# Mutating a nanobody against Maricaulis maris MsrA

The starting design was a 121-residue nanobody that set all three CDRs against the peptide methionine sulfoxide reductase MsrA of Maricaulis maris.

Target: MSDPIWKSRIIPAEQALPGRADALSPTTSHAITGREIKADTPEGMQEIFLGLGCFWGAERLFWETDGVWHTAVGYGGGTTPNPTYQETCSGATGHAELVRVVFDPEMLSLDQVLKIFWEGHDPTQGMRQGNDRGTQYRSAIYATTPEQLVAAHDAAARYQAELDGAGLGTITTEIVKAGPFYYAEDEHQQYLARNPSGYCGIGGTGVVCPIGRHAPT

Starting nanobody: QGQLVESGGGLVQPGGSLRLSCADAGDTGRYRTKAWYRQAPGKERELVARINYFGDAKYADFVKGRFTISRDNAKSTLYLQMNSLKPEDTAMYYCARRRGMMRPSDEYDYWGQGTRVTVSA

Predicted complex (target, then binder):
């Protein structure tokens, strides 16, 4: 049984579970499009990895969005290689639950993806999202290009100003360059499409995220 | 998943204007792209304009700045302002909504019944 402290603090790398060498490769096709779950990002498109609580609801938010080409759920931001869902839920991997979002910037801009992210959950809750407690539920933006990293920080600053105006808390989102992404098990991919009565506990603050304005500092 | 209902079509002289509306009361999703298509007799259906949830619009080349697509997200309503109408704009006009995520095939899953626009010489 893992130490309960790892529900509220990210486990140090030297204490994380050892994981395994072999990937837990999903074999299913995407429930919406029929694409391979591990499809590569097409030329001209972008990918970003986002944590906004339980990845079942997080994935649905993005597959329901026009301009999104592909979604998949998995784990990242921690240490344990090739983790399982159960290991991640123990808090002993350091990973967040993530959605991989592949999008066409000609149809859906990065700032629009980030607006959906900020409005889709409460990013002020630290190591939880709503009733889901644990470091795996933390808000996170793992950027795949330097431009994405800059845009994510800029959007966070704009959203923080709006949260302050509404009397809400401080953004706790981890905003860093993406590390390895580990695909989750077949049963988690497009879970709410395959299980329409399934639970989804994520929801936003009600605060609007402004897009792309240049504000003097 | 409700029914899309177009209105505002009619008979108009060349150079005239019409404003089409599409009530999309069944749109329960967020971040959906909506579009106007048209189909003239004996022709294939063609895109006129599309607009994403955020207001980014794209137009077919034949529009040439004469039409403006817009949407009211609070009312789930799509509009097409058509100015400087020509006889070749005579067609049945349909509104459509994407289901979501980009698909390998038909990208619009929900269609209205259409509203007729006739531009008589």
């Amino acid at each position: 049984m893992s130490d309960p402290i790892w529900k509220s603090r990210i486990i140090p790398a030297e204490q994380a579970l050892p994981g395994r060498a072999d990937a837990l490769s999903p074999t299913t096709s995407h429930a919406i499009t029929g694409r391979e779950i591990k499809a590569d990002t097409p030329e001209g498109m972008q990918e970003i990895f986002l944590g906004l609580g339980c990845f079942w609801g997080a994935e649905r938010l993005f597959w329901e969005t026009d301009g999104v080409w592909h979604t998949a759920v998995g784990y990242g931001g921690g240490t344990t290689p090739n983790p399982t869902y159960q290991e991640t839920c123990s808090g002993a991997t350091g990973h967040a639950e993530l959605v991989r979002v592949v999008f066409d910037p000609e149809m859906l801009s990065l700032d629009q993806v980030l607006k959906i992210f900020w409005e889709g959950h409460d990013p002020t809750q630290g190591m939880r999202q709503g009733n889901d407690r644990g470091t795996q539920y933390r808000s996170a933006i793992y950027a795949t290009t330097p431009e994405q990293l800059v845009a994510a920080h800029d959007a966070a600053a704009r959203y923080q100003a709006e949260l302050d105006g509404a009397g809400l808390g401080t953004i706790t989102t981890e905003i860093v360059k993406a590390g390895p992404f580990y695909y989750a098990e077949d049963e988690h991919q497009q879970y709410l499409a395959r299980n329409p009565s399934g639970y989804c506990g994520i929801g936003g603050t009600g605060v609007v995220c402004p897009i792309g304005r240049h504000a003097p500092t | 998943q409700g029914q899309l209902v177009e209105s505002g079509g009619g008979l108009v002289q060349p150079g005239g204007s019409l404003r089409l509306s599409c009530a999309d009361a069944g749109d329960t999703g967020r971040y959906r792209t909506k579009a106007w298509y048209r189909q003239a007799p004996g022709k294939e259906r063609e895109l006129v304009a599309r607009i994403n949830y955020f207001g980014d619009a794209k137009y077919a080349d034949f529009v040439k700045g004469r039409f403006t697509i817009s949407r009211d997200n609070a009312k789930s309503t799509l509009y097409l302002q058509m100015n400087s109408l020509k006889p070749e704009d005579t067609a049945m006009y349909y509104c459509a909504r994407r289901r979501g995520m980009m698909r390998p095939s038909d990208e619009y899953d929900y269609w209205g019944q259409g509203t007729r626009v006739t531009v008589s010489a």

Every structure and binding effect here came from a computer prediction of the interface, not from measurement. Numbering is sequential along each chain, with no antibody scheme.

CDR1 lay along target E64 to D66, with binder Y31 pairing backbones with D66. In CDR2, F54 rested on a patch around target L108 and I116. In CDR3, M101 nestled against target W63 and W69. Each round started from the reference, the best design so far.

## Round 1: K34->M + M101->L

K34 in CDR1 had no steady target contact. M101 packed against target H30, T33, W63, V68, W69 and H70, and shared a backbone hydrogen bond with W63. With both mutations, the predicted hold loosened sharply.

No reliable pose emerged. Branched leucine may fit this aromatic-rich site less well than flexible methionine, but neither mutation was tested alone.

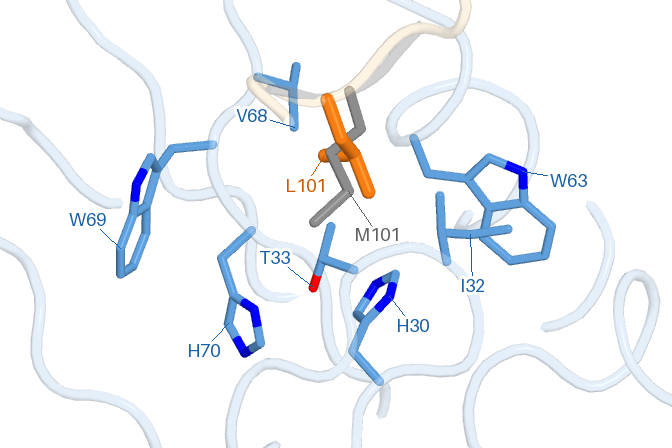
M101->L, with the old side chain gray, the new one orange, and target H30, I32, T33, W63, V68, W69 and H70 blue. The close-ups each come from a single predicted structure, whose polar contacts are dashed; the text counts only contacts that most of the models share.

## Round 2: T33->H

Binder T33, in CDR1, lay against target D66 and hydrogen-bonded to it. Histidine was evaluated here and hurt predicted binding.

H33 had a backbone hydrogen bond to D66 and also touched target M107. The extra reach apparently did not make up for replacing a small side chain.

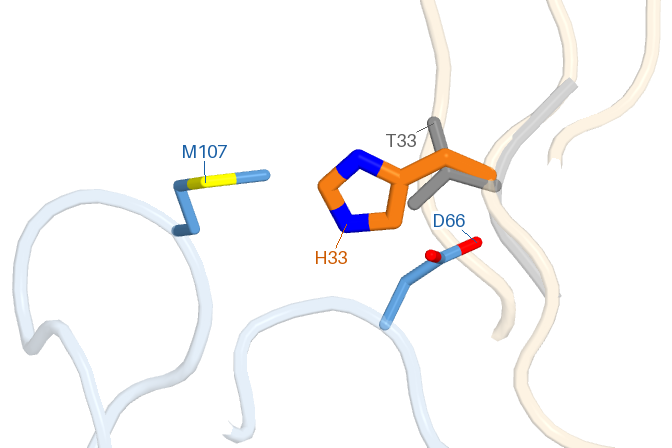
Binder T33->H beside target D66 and M107.

## Round 3: F54->L

F54 contacted target L108, Q112, K115, I116 and I211. When leucine was introduced, the computed verdict was severe impairment.

The binder could not be placed confidently. Leucine is also hydrophobic, so the patch probably favors the ring's broad, flat surface.

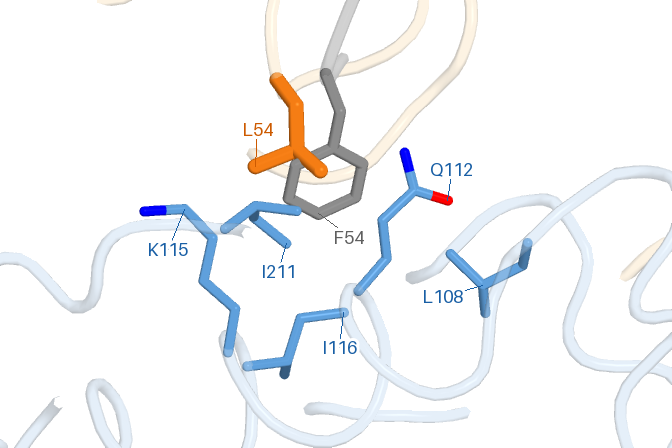
F54->L among target L108, Q112, K115, I116 and I211.

## Round 4: G100->N

G100 in CDR3 only grazed target W63 through D66. With asparagine, the modelled grip became far weaker.

There was no dependable pose to inspect. Glycine may let the loop bend or approach the target in a way that a side chain prevents.

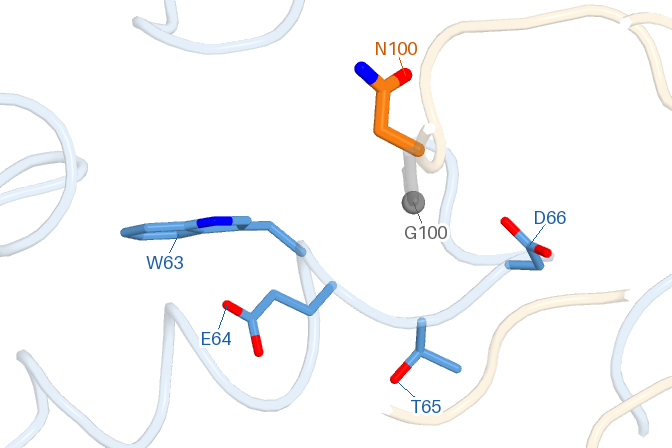
G100->N near target W63, E64, T65 and D66.

## Round 5: R98->G

R98 in CDR3 leaned on target D66. On evaluation, glycine helped predicted binding, and this variant became the reference.

G98 scarcely reached D66, and binder T33 lost a hydrogen bond to that residue. These contacts do not explain the gain, though removing bulk may have let CDR3 settle.

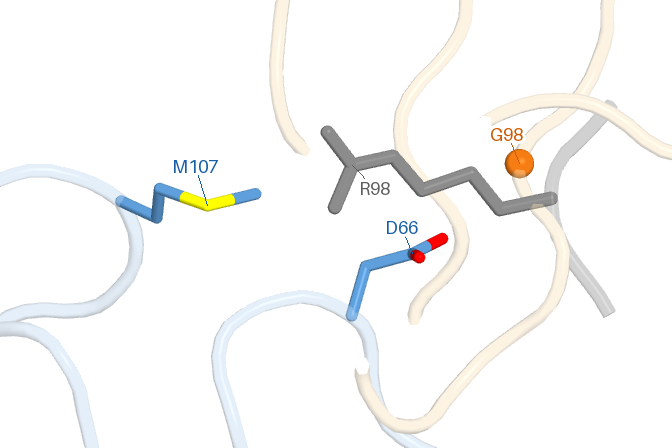
R98->G near target D66 and M107.

## Round 6: F54->H + G100->L

F54 still covered its patch, and G100 now made a backbone hydrogen bond to target D66. With both replaced, the predicted verdict was a large impairment.

No trustworthy pose resulted. Both positions had already resisted substitution, so the polar ring, the added bulk at 100, or both could have been responsible.

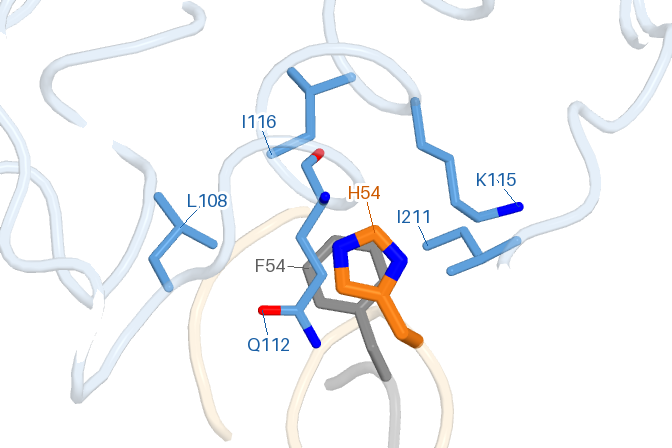
F54->H among target L108, Q112, K115, I116 and I211.

## Round 7: F54->I

F54 spanned target L108, Q112, K115, I116 and I211. With isoleucine, the computed hold slackened greatly.

I54 lost L108 and I116. Binder R32 also lost its hydrogen bond to target E64, and N52 its bonds to M107 and Q112. Binder T33 regained a bond to D66 and Y53 reached target K115, but these did not compensate. The ring likely seats the neighboring residues as well as covering its own patch.

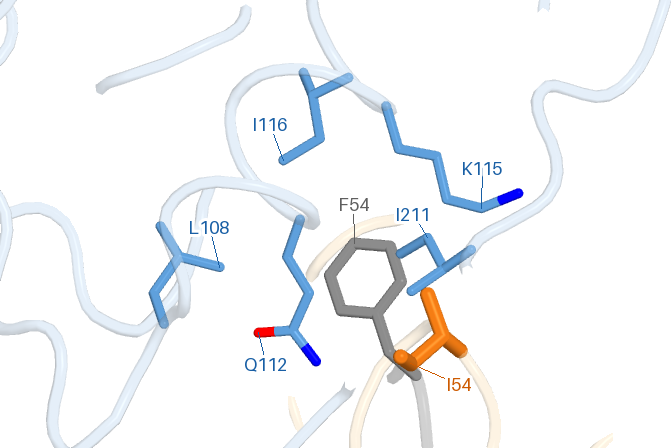
F54->I with target L108, Q112, K115, I116 and I211.

## Round 8: M102->R

M102 in CDR3 touched target V68, W69 and M107 and paired backbones with V68. Arginine was assessed and helped modelled binding, so it joined G98 in the reference.

R102 traded those contacts for a salt bridge with target D66, while binder R103 came to rest on target T33. Pairing with the acidic side chain plausibly outweighed the lost packing.

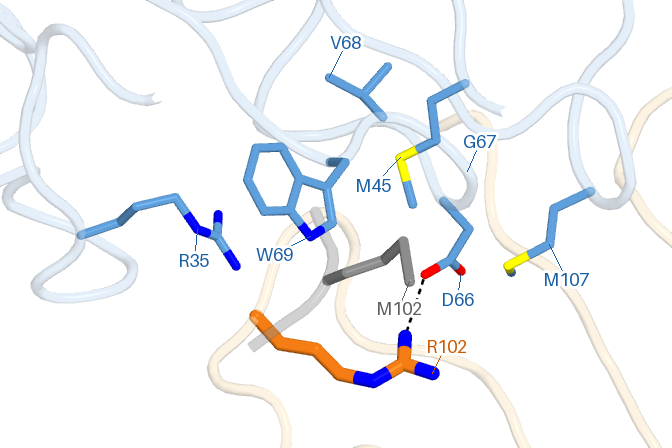
M102->R with target R35, M45, D66, G67, V68, W69 and M107.

## Round 9: R30->Y + D109->A

R30 in CDR1, initially paired with target E119, by now packed against E64 and formed a salt bridge with it. D109 in CDR3 had no lasting target contact. Once both mutations were in, the computed verdict was improvement, and both were carried forward.

Y30 lay on E64 and hydrogen-bonded to target R60, while binder R32 took over the E64 salt bridge. A109 still made no steady contact. The CDR1 rearrangement could explain the gain, but so could removing a negative charge, and the two were never separated.

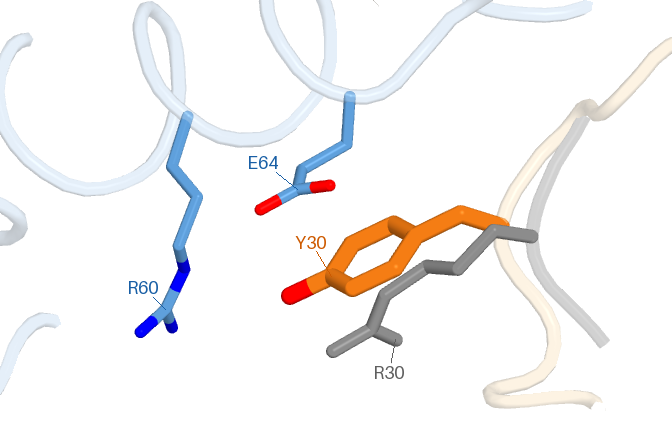
R30->Y beside target R60 and E64.

## Round 10: T33->R

Binder T33 sat against target D66, with a backbone hydrogen bond to it. With arginine, the predicted hold loosened drastically.

R33 formed a salt bridge with D66, and binder R102 reached target M107. However, N52 lost its bond to the M107 backbone, and R103 left target T33. As with histidine, the larger side chain probably disturbed a close fit.

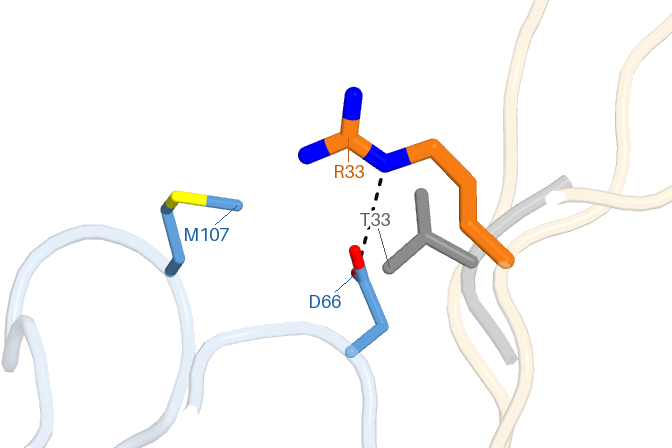
Binder T33->R beside target D66 and M107.

## Round 11: F54->L

In this reference, F54 touched target L108, Q112, K115 and I116. Leucine was evaluated again and badly hurt predicted binding.

The pose was once more uncertain, suggesting that gains elsewhere had not made the ring dispensable.

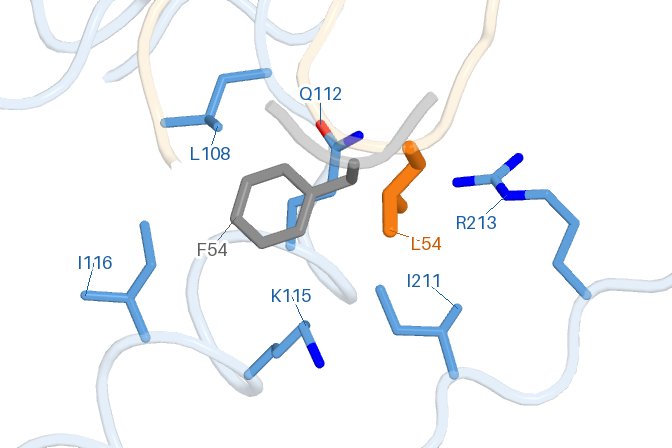
F54->L with target L108, Q112, K115, I116, I211 and R213.

## Round 12: R32->Y + F54->I

R32 in CDR1 held target E64 through a salt bridge and a hydrogen bond to its backbone, while F54 occupied its usual patch. When both were changed, the modelled verdict was heavy impairment.

No convincing pose was found. F54->I had been very damaging alone, so this says little about tyrosine at 32.

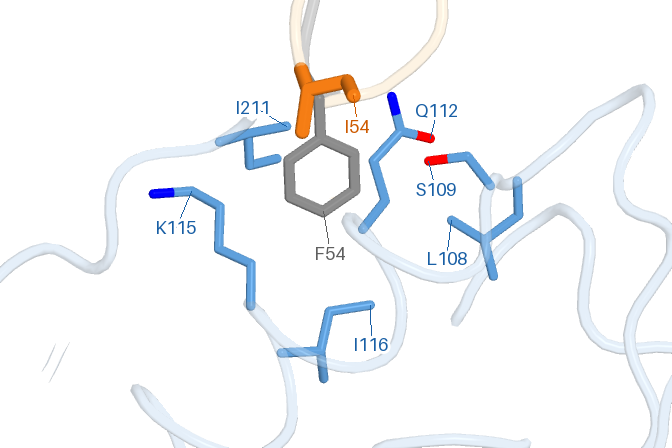
F54->I, laid onto the earlier design's pose, with target L108, S109, Q112, K115, I116 and I211.

## Round 13: T33->R + N52->H

Binder T33 contacted target D66, and N52 in CDR2 hydrogen-bonded to target Q112 and the M107 backbone. With this pair, the expected grip weakened greatly.

R33 touched D66 and M107, keeping the backbone bond to D66. H52 gave up asparagine's partners to pack on D66 and bond to its backbone. Binder Y31 gained a hydrogen bond to target E119, and R103 lost target T33. Crowding around D66 is plausible, though T33->R alone had already caused a large drop.

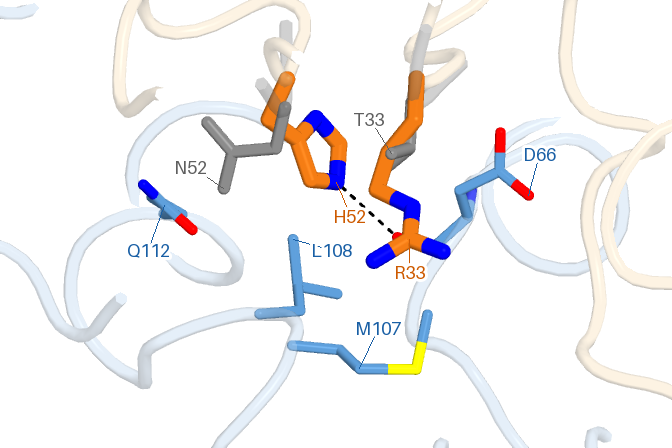
Binder T33->R + N52->H with target D66, M107, L108 and Q112.

## Round 14: Y30->R + F54->H

Y30 engaged target R60 and E64, and F54 lay on L108, Q112, K115 and I116. The combination was assessed and hurt computed binding severely.

The binder's position was unresolved. Losing phenylalanine was the likelier cause, given the other substitutions at 54, but histidine was never tried alone.

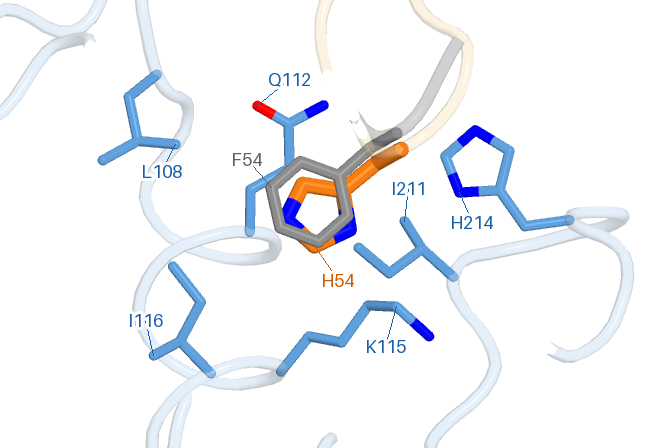
F54->H with target L108, Q112, K115, I116, I211 and H214.

## Round 15: N52->M

N52 linked target Q112 and the M107 backbone through hydrogen bonds. When methionine was introduced, the predicted verdict was major impairment.

M52 packed against target M107 and L108 but made neither bond, and binder F54 lost L108. The site seems to need a short polar side chain that leaves room for the ring.

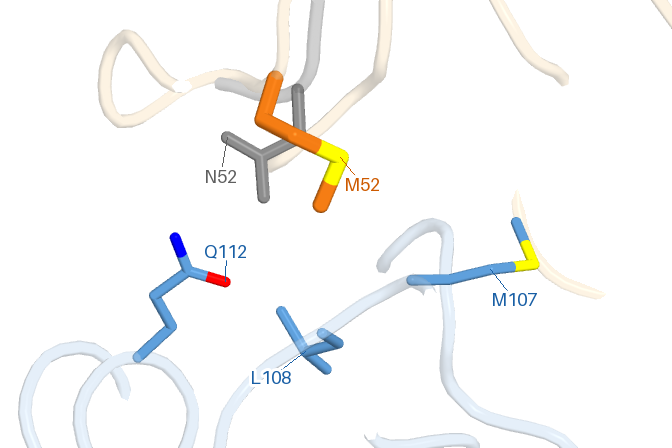
N52->M beside target M107, L108 and Q112.

## The final design

The best design was the round 9 reference, carrying R30->Y + R98->G + M102->R + D109->A. It was predicted to bind far better than the start, with a confidently modelled interface. The salt bridge from R102 to target D66 was not among its steady contacts, so that explanation remains tentative.

Final nanobody: QGQLVESGGGLVQPGGSLRLSCADAGDTGYYRTKAWYRQAPGKERELVARINYFGDAKYADFVKGRFTISRDNAKSTLYLQMNSLKPEDTAMYYCARGRGMRRPSDEYAYWGQGTRVTVSA

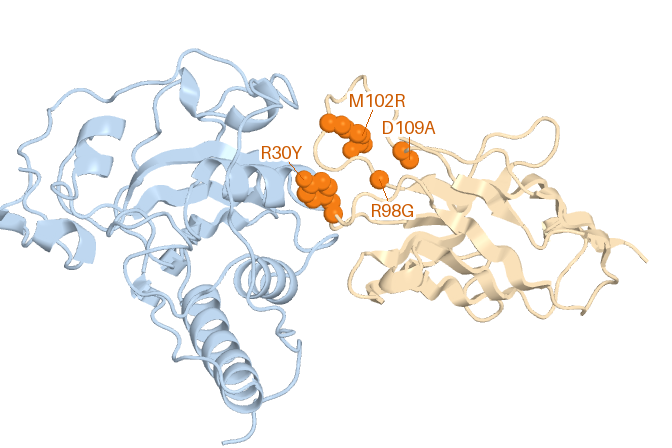
The final complex, with the target pale blue, the binder pale orange and the mutated side chains as orange spheres.

## What this target wants

The predictions favor phenylalanine at binder position 54, against target L108, Q112, K115 and I116, with asparagine at 52 bonding to Q112 and the M107 backbone. Methionine at 101 appears to be a second anchor near target W63 and W69, although it was only changed in a pair.

Along target R60 to D66, they favor a CDR1 that combines packing with polar contacts through Y30, Y31 and R32. Around D66, they prefer small binder residues (T33, G98 and G100), plus arginine at 102. Alanine at 109 came with Y30 and has no separate evidence.

They disfavor aliphatic replacements for F54, methionine at 52, and added bulk at 33 or 100, even when the larger side chain brings a new contact or salt bridge.